The target was a serine protease from Paenibacillus, possibly just one domain of it.

Target sequence: MSYFAITQDSRITDAVHLLGDAQMIKKILEQDIIGKRDEILHFDVKPNPGNEYMDYIESHLPIISNRLKQLWLRYDPKLFFKPVILLDQTVMRQEMYWLLIPDLIDCLASASAFHKNGTVKHLVLDRQKIGNCKVFKVAGLIERMIVIRLDVVESMLRRGFTGFQLCKVEMENG

Starting nanobody, numbered sequentially along the chain: QVQLQESGGGLVQAGGSLRLSCAASGNTSILDLMGWYRQAPGKEREFVAAILRSGSANYADSVKGRFTISRDNAKNTVYLQMNSLKPEDTAVYYCASPDLGYWGQGTQVTVSS

Predicted starting complex, target first:
């Protein structure tokens, strides 16, 4: 079984950009960890007439469209999401998105390599430690690394979801 | 809302041992990845060791086999056991939650030849 790291598609230059400061982002991340799960988040967006509202946005936090959330829940009903309202007040546009709060999985393989500053240089995951997880975050990295299983990827591609890039992840032990 | 406090630094002769401690206080339930970093004069800060709440640990190549990171989750404390110390281990050692951006003030380790 293959696994893929998902990131926002950098080729989409008019991707909607969420406004927020470092303290706001840090508070949201800390709240996610402690399980304060019923809060609705609000973000203003940077005004741009060409703003594209894609299915996967990761400028500060990994937020996904409602249709992508519904697909991921079909594959993993235990996934948890917080509602996010995006506001473009210059054109009075409001869009519902969902913040992915993934399980944190201790699945780094010993073959992984790191730069001197601790960031990942070469990522290798241990397939046995992943188990049956389909959408998850890799524990032990400074960087946010969200990984999805091949069956979920294939479904996303067949259904024409947009806004993401995929990189196959090297696996060890199967 | 997390504070990290290092202790246990000092002066030691080459070949000796030292144990560093890092006490976490505040909202410690958010801490999973914890680590030690070091910075020698005139050099960039570098990774030494890291440990997850699960006990899974990884090390920089320069310290493998000599240093051991451990943690006591009940005490919210992370340790770095440093054995077979060399003069090139001389640095300020920082405790960190690097993914969340929390850093301690640092503790000096000096290894004399």
């Amino acid at each position: 079984m293959s696994y893929f790291a998902i990131t926002q598609d950098s080729r989409i230059t008019d991707a909607v950009h969420l406004l927020g400061d470092a303290q706001m982002i840090k508070k949201i991340l800390e709240q996610d960890i402690i399980g304060k799960r019923d809060e609705i988040l609000h973000f203003d967006v940077k005004p741009n007439p060409g703003n594209e509202y894609m299915d996967y946005i990761e400028s500060h936090l990994p937020i996904i469209s409602n249709r992508l959330k519904q697909l991921w829940l079909r594959y993993d009903p235990k996934l948890f999401f917080k509602p996010v309202i995006l506001l473009d007040q210059t054109v009075m546009r409001q869009e519902m998105y969902w913040l992915l709060i993934p399980d944190l999985i201790d699945c780094l393989a010993s073959a992984s390599a790191f730069h001197k500053n601790g960031t990942v240089k070469h990522l290798v995951l241990d397939r046995q430690k992943i188990g049956n997880c389909k959408v998850f975050k890799v524990a032990g990295l400074i960087e946010r690394m969200i990984v999805i299983r091949l069956d979920v990827v294939e479904s996303m591609l067949r259904r024409g979801f947009t806004g993401f890039q995929l990189c196959k992840v090297e696996m060890e032990n199967g | 809302q997390v504070q990290l406090q290092e202790s246990g630094g000092g002066l030691v002769q080459a070949g000796g041992s030292l144990r560093l401690s890092c006490a976490a206080s505040g909202n410690t339930s958010i801490l999973d990845l914890m680590g030690w970093y070091r910075q020698a004069p005139g050099k960039e800060r570098e990774f030494v060791a890291a440990i997850l709440r699960s006990g899974s640990a990884n090390y920089a190549d320069s310290v493998k086999g000599r240093f051991t990171i451990s943690r006591d989750n009940a005490k919210n404390t992370v340790y770095l056991q440093m054995n077979s110390l060399k003069p090139e281990d001389t640095a300020v050692y920082y405790c960190a939650s690097p993914d969340l951006g929390y850093w301690g003030q640092g503790t000096q380790v000096t290894v004399s030849s």

All the structures described here, and every gain, loss or lack of change in binding, were computed rather than measured.

In the first step, D99E had essentially no effect on predicted binding. Asp99, in the binder's CDR3, only grazed the target's Leu141 and Ile142. The longer glutamate also came within reach of Lys137 but formed no salt bridge, and the binder's Asp32 lost its packing against target Leu104. The starting design remained the reference.

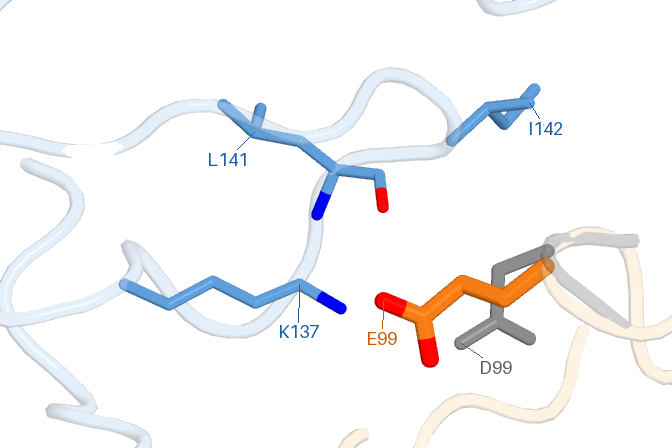
D99E near target Lys137, Leu141 and Ile142, with the old side chain gray, the new one orange and target residues blue. Throughout, dashed lines are the polar contacts of just the one model drawn; some don't hold up in repeat predictions, and the text doesn't count them.

The point about N27K+I30Y+L52M was that it greatly weakened the predicted interaction. In CDR1, Asn27 had brushed target Ile34 and Ile30 had rested on target Glu30 and Ile33, while Leu52 in CDR2 lay against target Asp106, Ala139 and Gly140. The variant could not be placed reliably, so the loss could not be traced to one replacement.

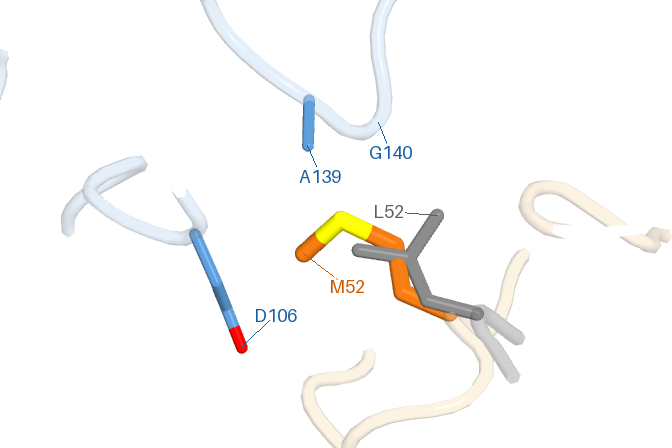
L52M beside target Asp106, Ala139 and Gly140.

Next to the reference, L52N+S56Y was predicted to bind worse. It put a polar amide in place of the packed leucine and a bulky ring in place of a CDR2 serine that hydrogen-bonded to target Asp106. Either could have disturbed the loop's fit, and no dependable binding mode emerged.

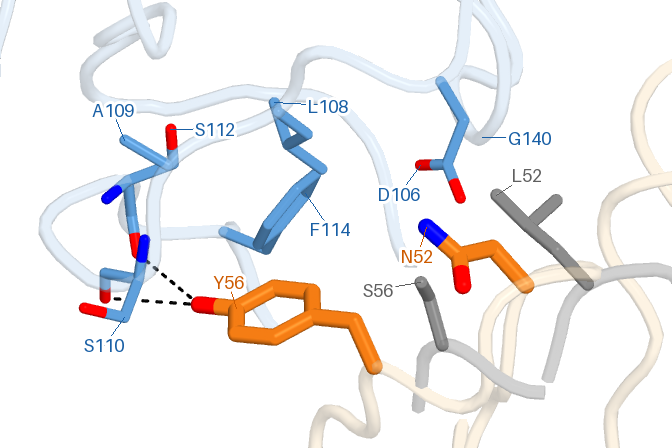
L52N+S56Y with target Asp106, Leu108, Phe114 and Gly140.

For S54Y+S56Y, the expected binding was far weaker than the reference's. Both CDR2 serines had hydrogen-bonded to target Asp106. Tyrosine also has a hydroxyl, but holds it much farther from the backbone, probably too far to make the same bonds. The variant's position on the target was uncertain.

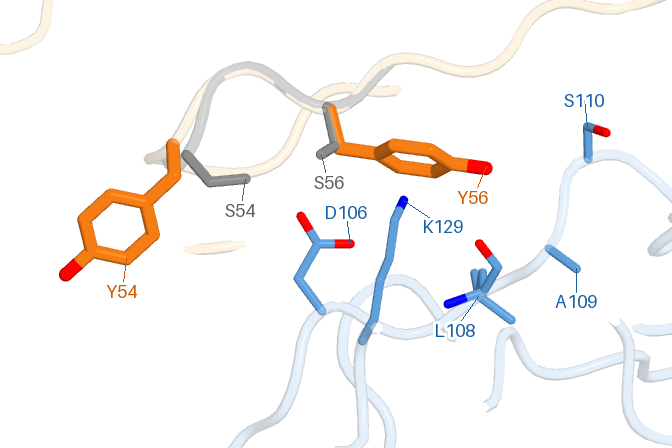
S54Y+S56Y laid onto the earlier design's pose, near target Asp106, Leu108 and Lys129.

I30V+L52Y+S56T, compared with the reference, was predicted to reduce affinity. It shortened the CDR1 side chain lying on target Glu30 and Ile33, enlarged the one against Ala139 and Gly140, and added a methyl beside a hydroxyl that bonded to Asp106. Without a trustworthy complex, these effects could not be separated.

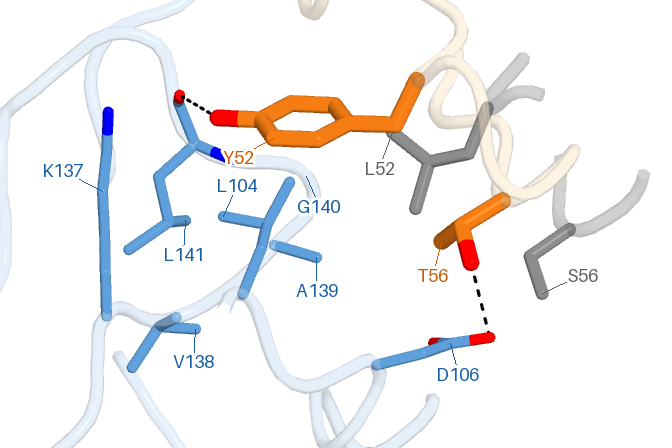
L52Y+S56T among target Leu104, Asp106, Ala139 and Gly140.

L52R sharply weakened predicted binding. An arginine near target Asp106 might look attractive, but the leucine had also covered Ala139 and Gly140, and the variant found no convincing placement. I would infer that this shallow patch suited a compact hydrophobic side chain better than a long, charged one.

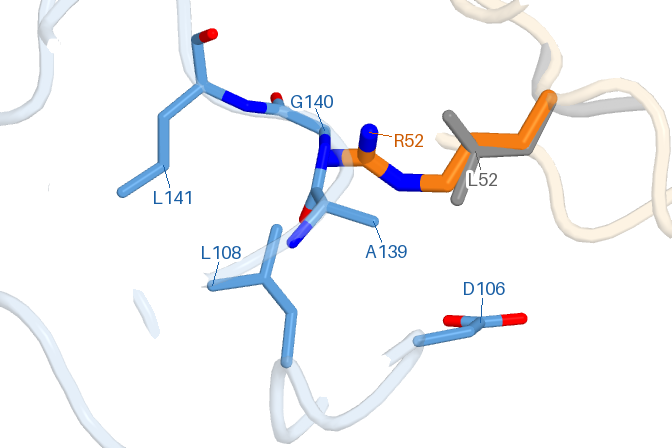
L52R laid onto the earlier design's pose, near target Asp106, Ala139 and Gly140.

What mattered about S54A was that it severely weakened the modelled interaction. Alanine removed only the hydroxyl that had bonded to target Asp106, yet the binder could no longer be positioned with confidence. That hydrogen bond probably helped anchor CDR2, which also fitted the earlier result with tyrosine here.

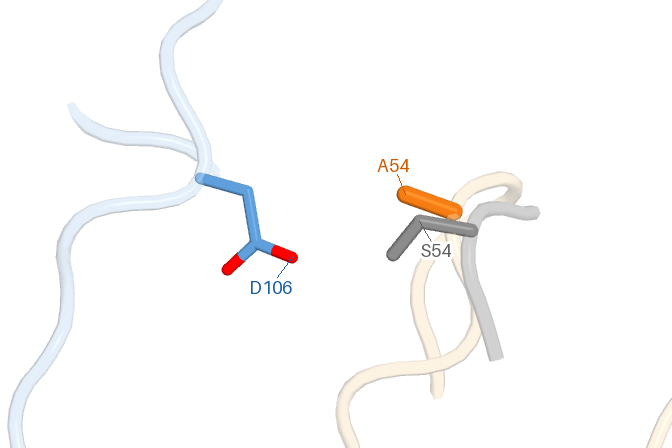
S54A beside target Asp106.

Set against the reference, S56R+N58R+D99E bound better in the prediction. Arg56 traded the serine's hydrogen bond for packing and a salt bridge with target Asp106, and also hydrogen-bonded to the backbone of Leu108, although it came close to the like-charged Lys129. Nearby in CDR2, Arg58 lay against target Phe114, which asparagine had only skimmed; the flat guanidinium group is well suited to aromatic neighbours. Glu99 now made the salt bridge to target Lys137 that it had not made on its own.

CDR1 gained contacts too, with Asn27 bonding to the backbone of target Glu30 and Ile30 reaching target Leu29. This step alone could not apportion the credit, and all three replacements went into the new reference.

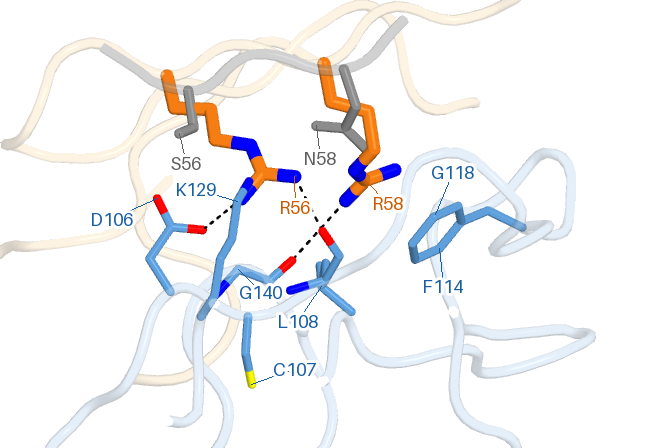
S56R+N58R with target Asp106, Leu108, Phe114 and Lys129.

For L33Y, binding was expected to be stronger than the reference's. This CDR1 position sat on target Gly140 both before and after, so the contacts did not explain the gain. Glycine leaves the backbone exposed, and a flat ring may have covered it more fully. Tyr33 was carried forward.

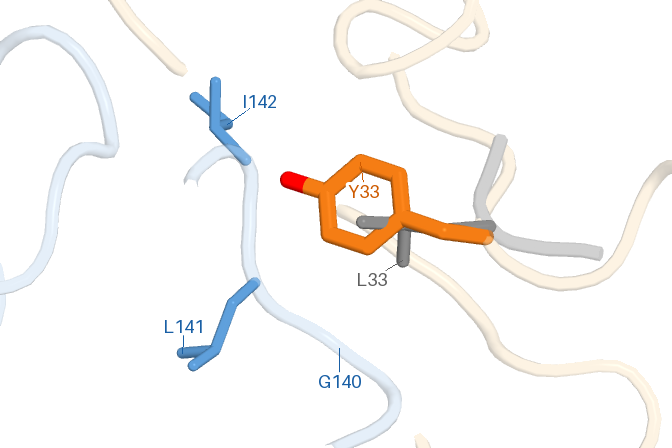
L33Y beside target Gly140, Leu141 and Ile142.

Relative to that reference, N27Y+R56H+R58L was predicted to cut affinity heavily. It removed the amide of Asn27, a residue then hydrogen-bonded to the backbone of target Glu30 and Gln31, along with both CDR2 arginines. Histidine is short and mostly neutral, an unlikely substitute in the salt bridge to target Asp106, and leucine has less reach toward Phe114. No reliable complex remained to show which change mattered most.

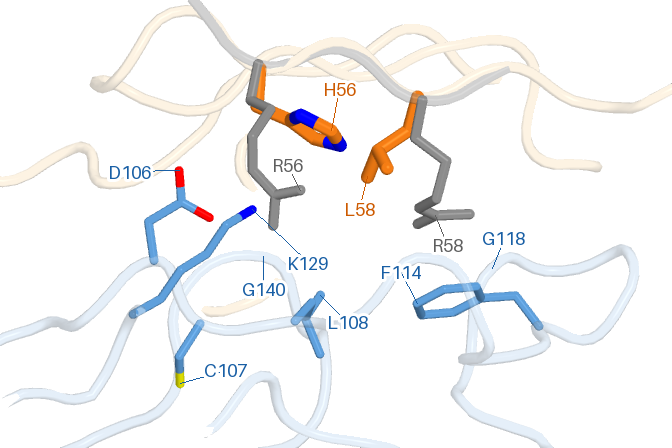
R56H+R58L laid onto the earlier design's pose, near target Asp106, Leu108 and Phe114.

Y33Q+R58S+Y102F weakened predicted binding by a wide margin. It took away the ring over target Gly140, the long side chain on Phe114, and the hydroxyl of CDR3 Tyr102, which had hydrogen-bonded to target Glu30 while packing against it and Lys26. With three separate sites altered and the binding mode unresolved, none could be singled out.

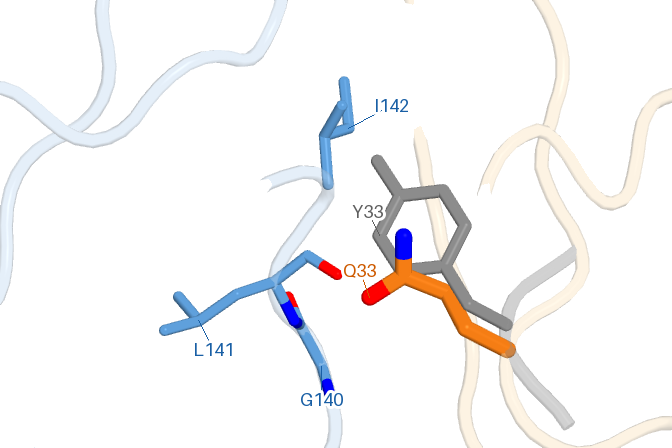
Y33Q near target Gly140, Leu141 and Ile142.

The thing to know about E99Y was that it left the predicted interaction much weaker. Glu99 had paired with target Lys137 and packed against Ile142, whereas the tyrosine variant had no well-defined placement. A ring could in principle pack there but could not supply the charge. Since aspartate and glutamate had performed alike in the starting design, an acidic group was the likely requirement.

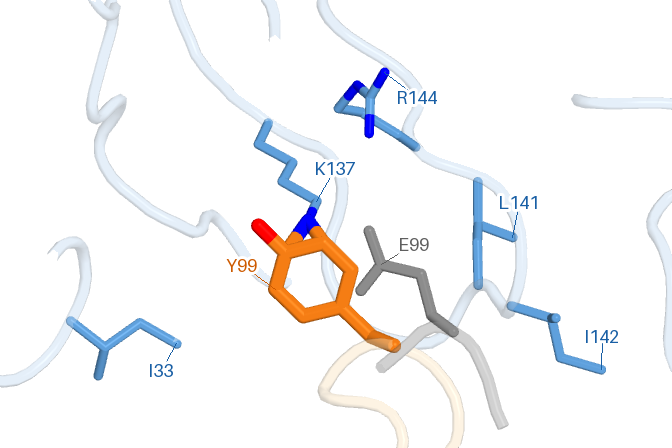
E99Y with target Lys137, Ile142 and Arg144.

Beside the reference, I30V+L52V+E99P was modelled as binding far worse. Val30 kept its contact with target Glu30 but exchanged Leu29 for Ile33. Val52 only grazed Asp106 and Gly140, where leucine had packed, and Pro99 stayed on Ile142 without the salt bridge to Lys137. The binder's Asn27 and Arg56 also lost their hydrogen bonds to the backbone of target Glu30 and Leu108, respectively. Tyr33 picked up target Leu141, but that apparently did not offset the loosening across all three loops.

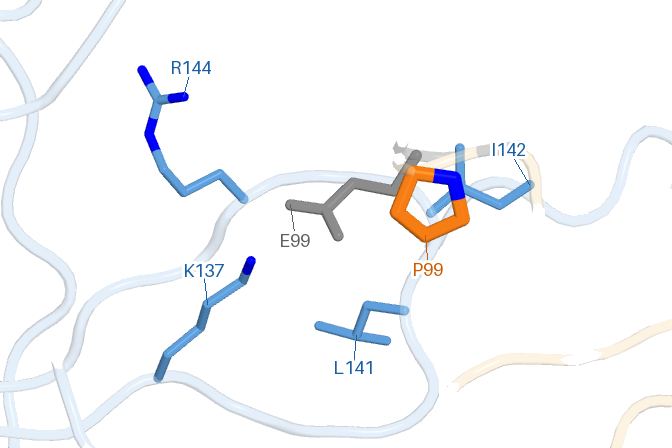
E99P near target Lys137, Leu141, Ile142 and Arg144.

For L52I+R56K+R58Y, the expectation was much weaker binding than the reference's. The chemistry looked conservative, yet the variant could not be seated with any certainty. Isoleucine branches closer to the backbone than leucine, lysine is less able to bridge target Asp106 and Leu108 at once, and tyrosine would meet Phe114 with a different geometry. CDR2 seemed to depend on shape as well as chemical class.

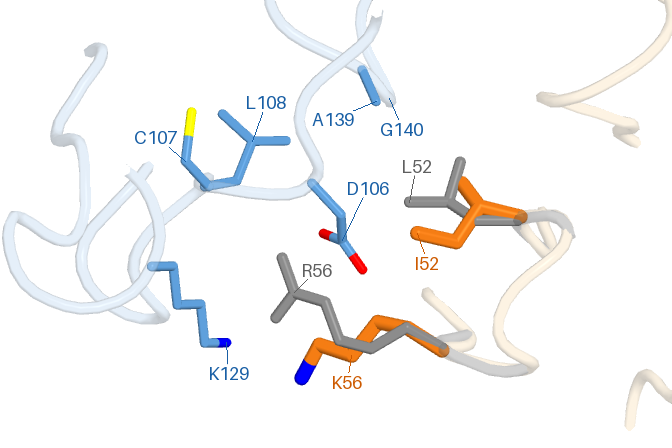
R56K+L52I laid onto the earlier design's pose, near target Asp106, Leu108, Ala139 and Gly140.

R58N, compared with the reference, was predicted to reduce affinity greatly. This single reversion removed the arginine lying on target Phe114 and left the binding mode in doubt. It showed that Arg58 mattered in its own right in this background, even though the starting design had managed with asparagine. The packing against Phe114 was the likeliest reason.

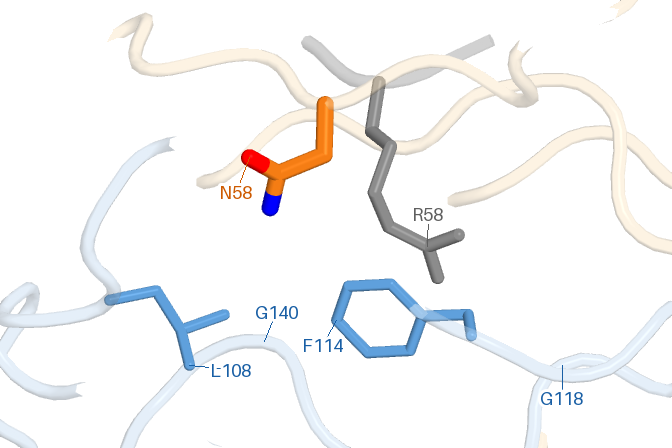
R58N with target Leu108, Phe114 and Gly118.

T28I+S29Y improved predicted binding. Neither CDR1 residue had made a lasting contact before, and Ile28 still made none, but Tyr29 settled against target Leu29 and Leu104, a hydrophobic surface that suits an aromatic ring. The binder's Val2 gained packing on target Glu30 and its Leu100 on target His60, while Asn27 lost its hydrogen bond to the Glu30 backbone. Tyr29 was the more obvious contributor, though it was not tested alone. Both replacements entered the reference.

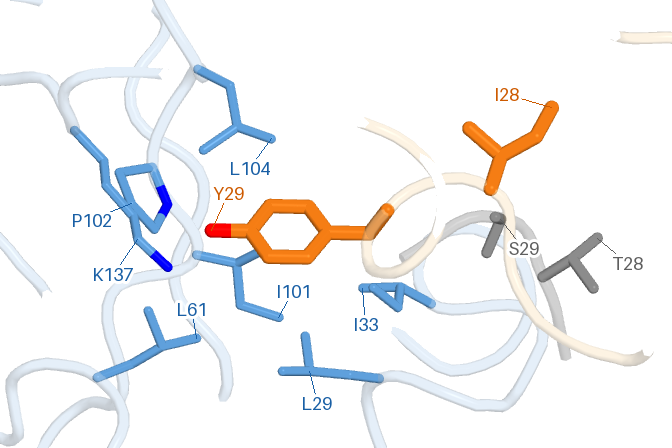
T28I+S29Y, with the old binder laid onto the new pose, near target Leu29, Ile33 and Leu104.

The main point about R56F+P98S+Y102H was that it substantially weakened the computed interaction, and the binder shifted on the target. Phe56 gave up the arginine's bonds to target Asp106 and Leu108 and lay instead on Asn117, Gly118 and Ile142. In CDR3, Ser98 lost the proline's packing on Ile142, and His102 still touched target Glu30 but without the hydrogen bond. The binder's Ile28 and Tyr29 found new contacts, while Val2, Ile30 and Tyr33 lost theirs with target Glu30, Leu29 and Gly140, respectively. The new packing seemed a poor exchange for the polar anchors.

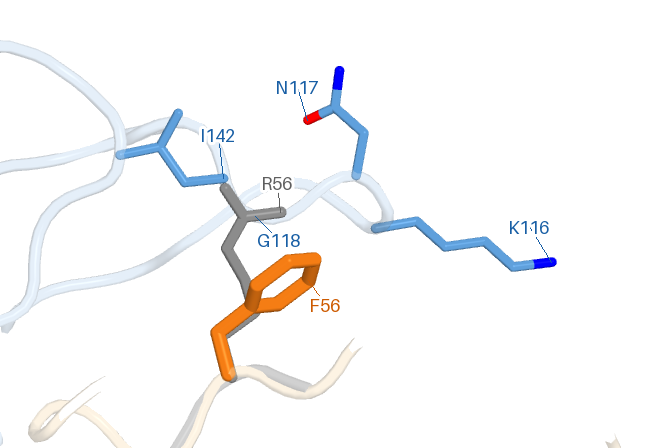
R56F, with the old binder laid onto the new pose, near target Lys116, Asn117, Gly118 and Ile142.

Next to the reference, M34I was predicted to bind about equally well. Neither methionine nor isoleucine at this CDR1 position made a persistent contact with the target, consistent with a neutral hydrophobic exchange away from the interface. Met34 was retained.

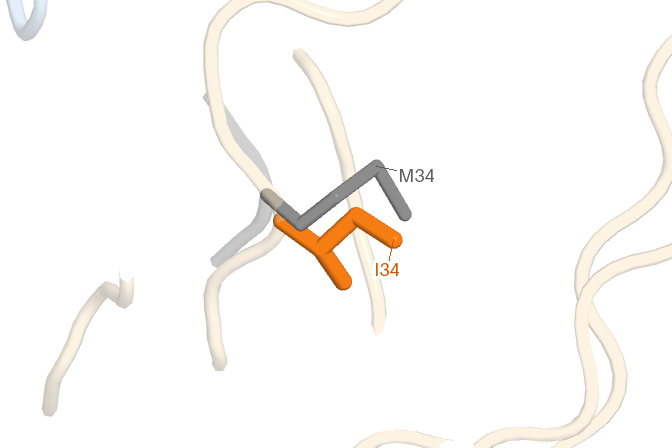
M34I, with no target residue close enough to be drawn.

The best design overall carried T28I+S29Y+L33Y+S56R+N58R+D99E. It was predicted to bind far better than the starting nanobody, with a confidently modelled interface.

Final sequence: QVQLQESGGGLVQAGGSLRLSCAASGNIYILDYMGWYRQAPGKEREFVAAILRSGRARYADSVKGRFTISRDNAKNTVYLQMNSLKPEDTAVYYCASPELGYWGQGTQVTVSS

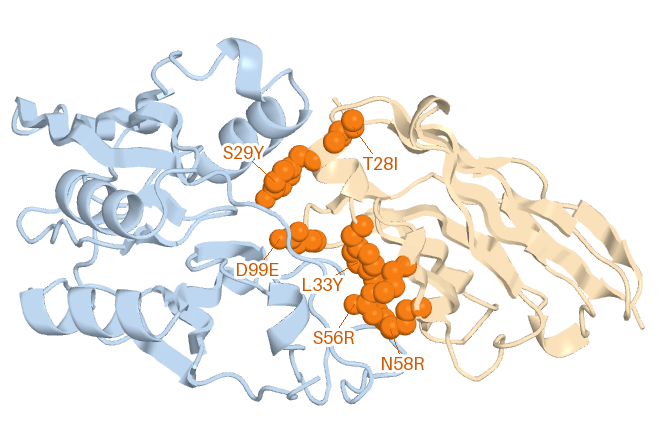
The final complex, with the target pale blue, the binder pale orange and side chains that differ from the start as orange spheres.

For this target, the predictions favored a closely fitted CDR2 around its Asp106: a small hydroxyl at binder position 54, arginine at 56 reaching both the carboxylate and the Leu108 backbone, and leucine at 52 against Asp106 and Ala139. They also favored arginine at 58 on target Phe114 and an acidic residue at 99, with glutamate able to reach target Lys137. In CDR1 they preferred aromatic rings, Tyr29 on target Leu29 and Leu104, and Tyr33 over Gly140 and Leu141.

The supporting contacts were less directly tested. The binder's Asn27, Ile30, Tyr102 and N-terminus gathered around target Glu30, Pro98 and framework Tyr37 packed on target Ile142, and framework Phe47 made a backbone hydrogen bond with target Lys116.

The predictions argued most clearly against a positive charge at 52, removing the hydroxyl at 54, returning 58 to asparagine and putting a neutral ring at 99. Every variant with an aromatic residue in CDR2, or with any substitute for Leu52, also fared worse, although nearly all of those carried several replacements at once.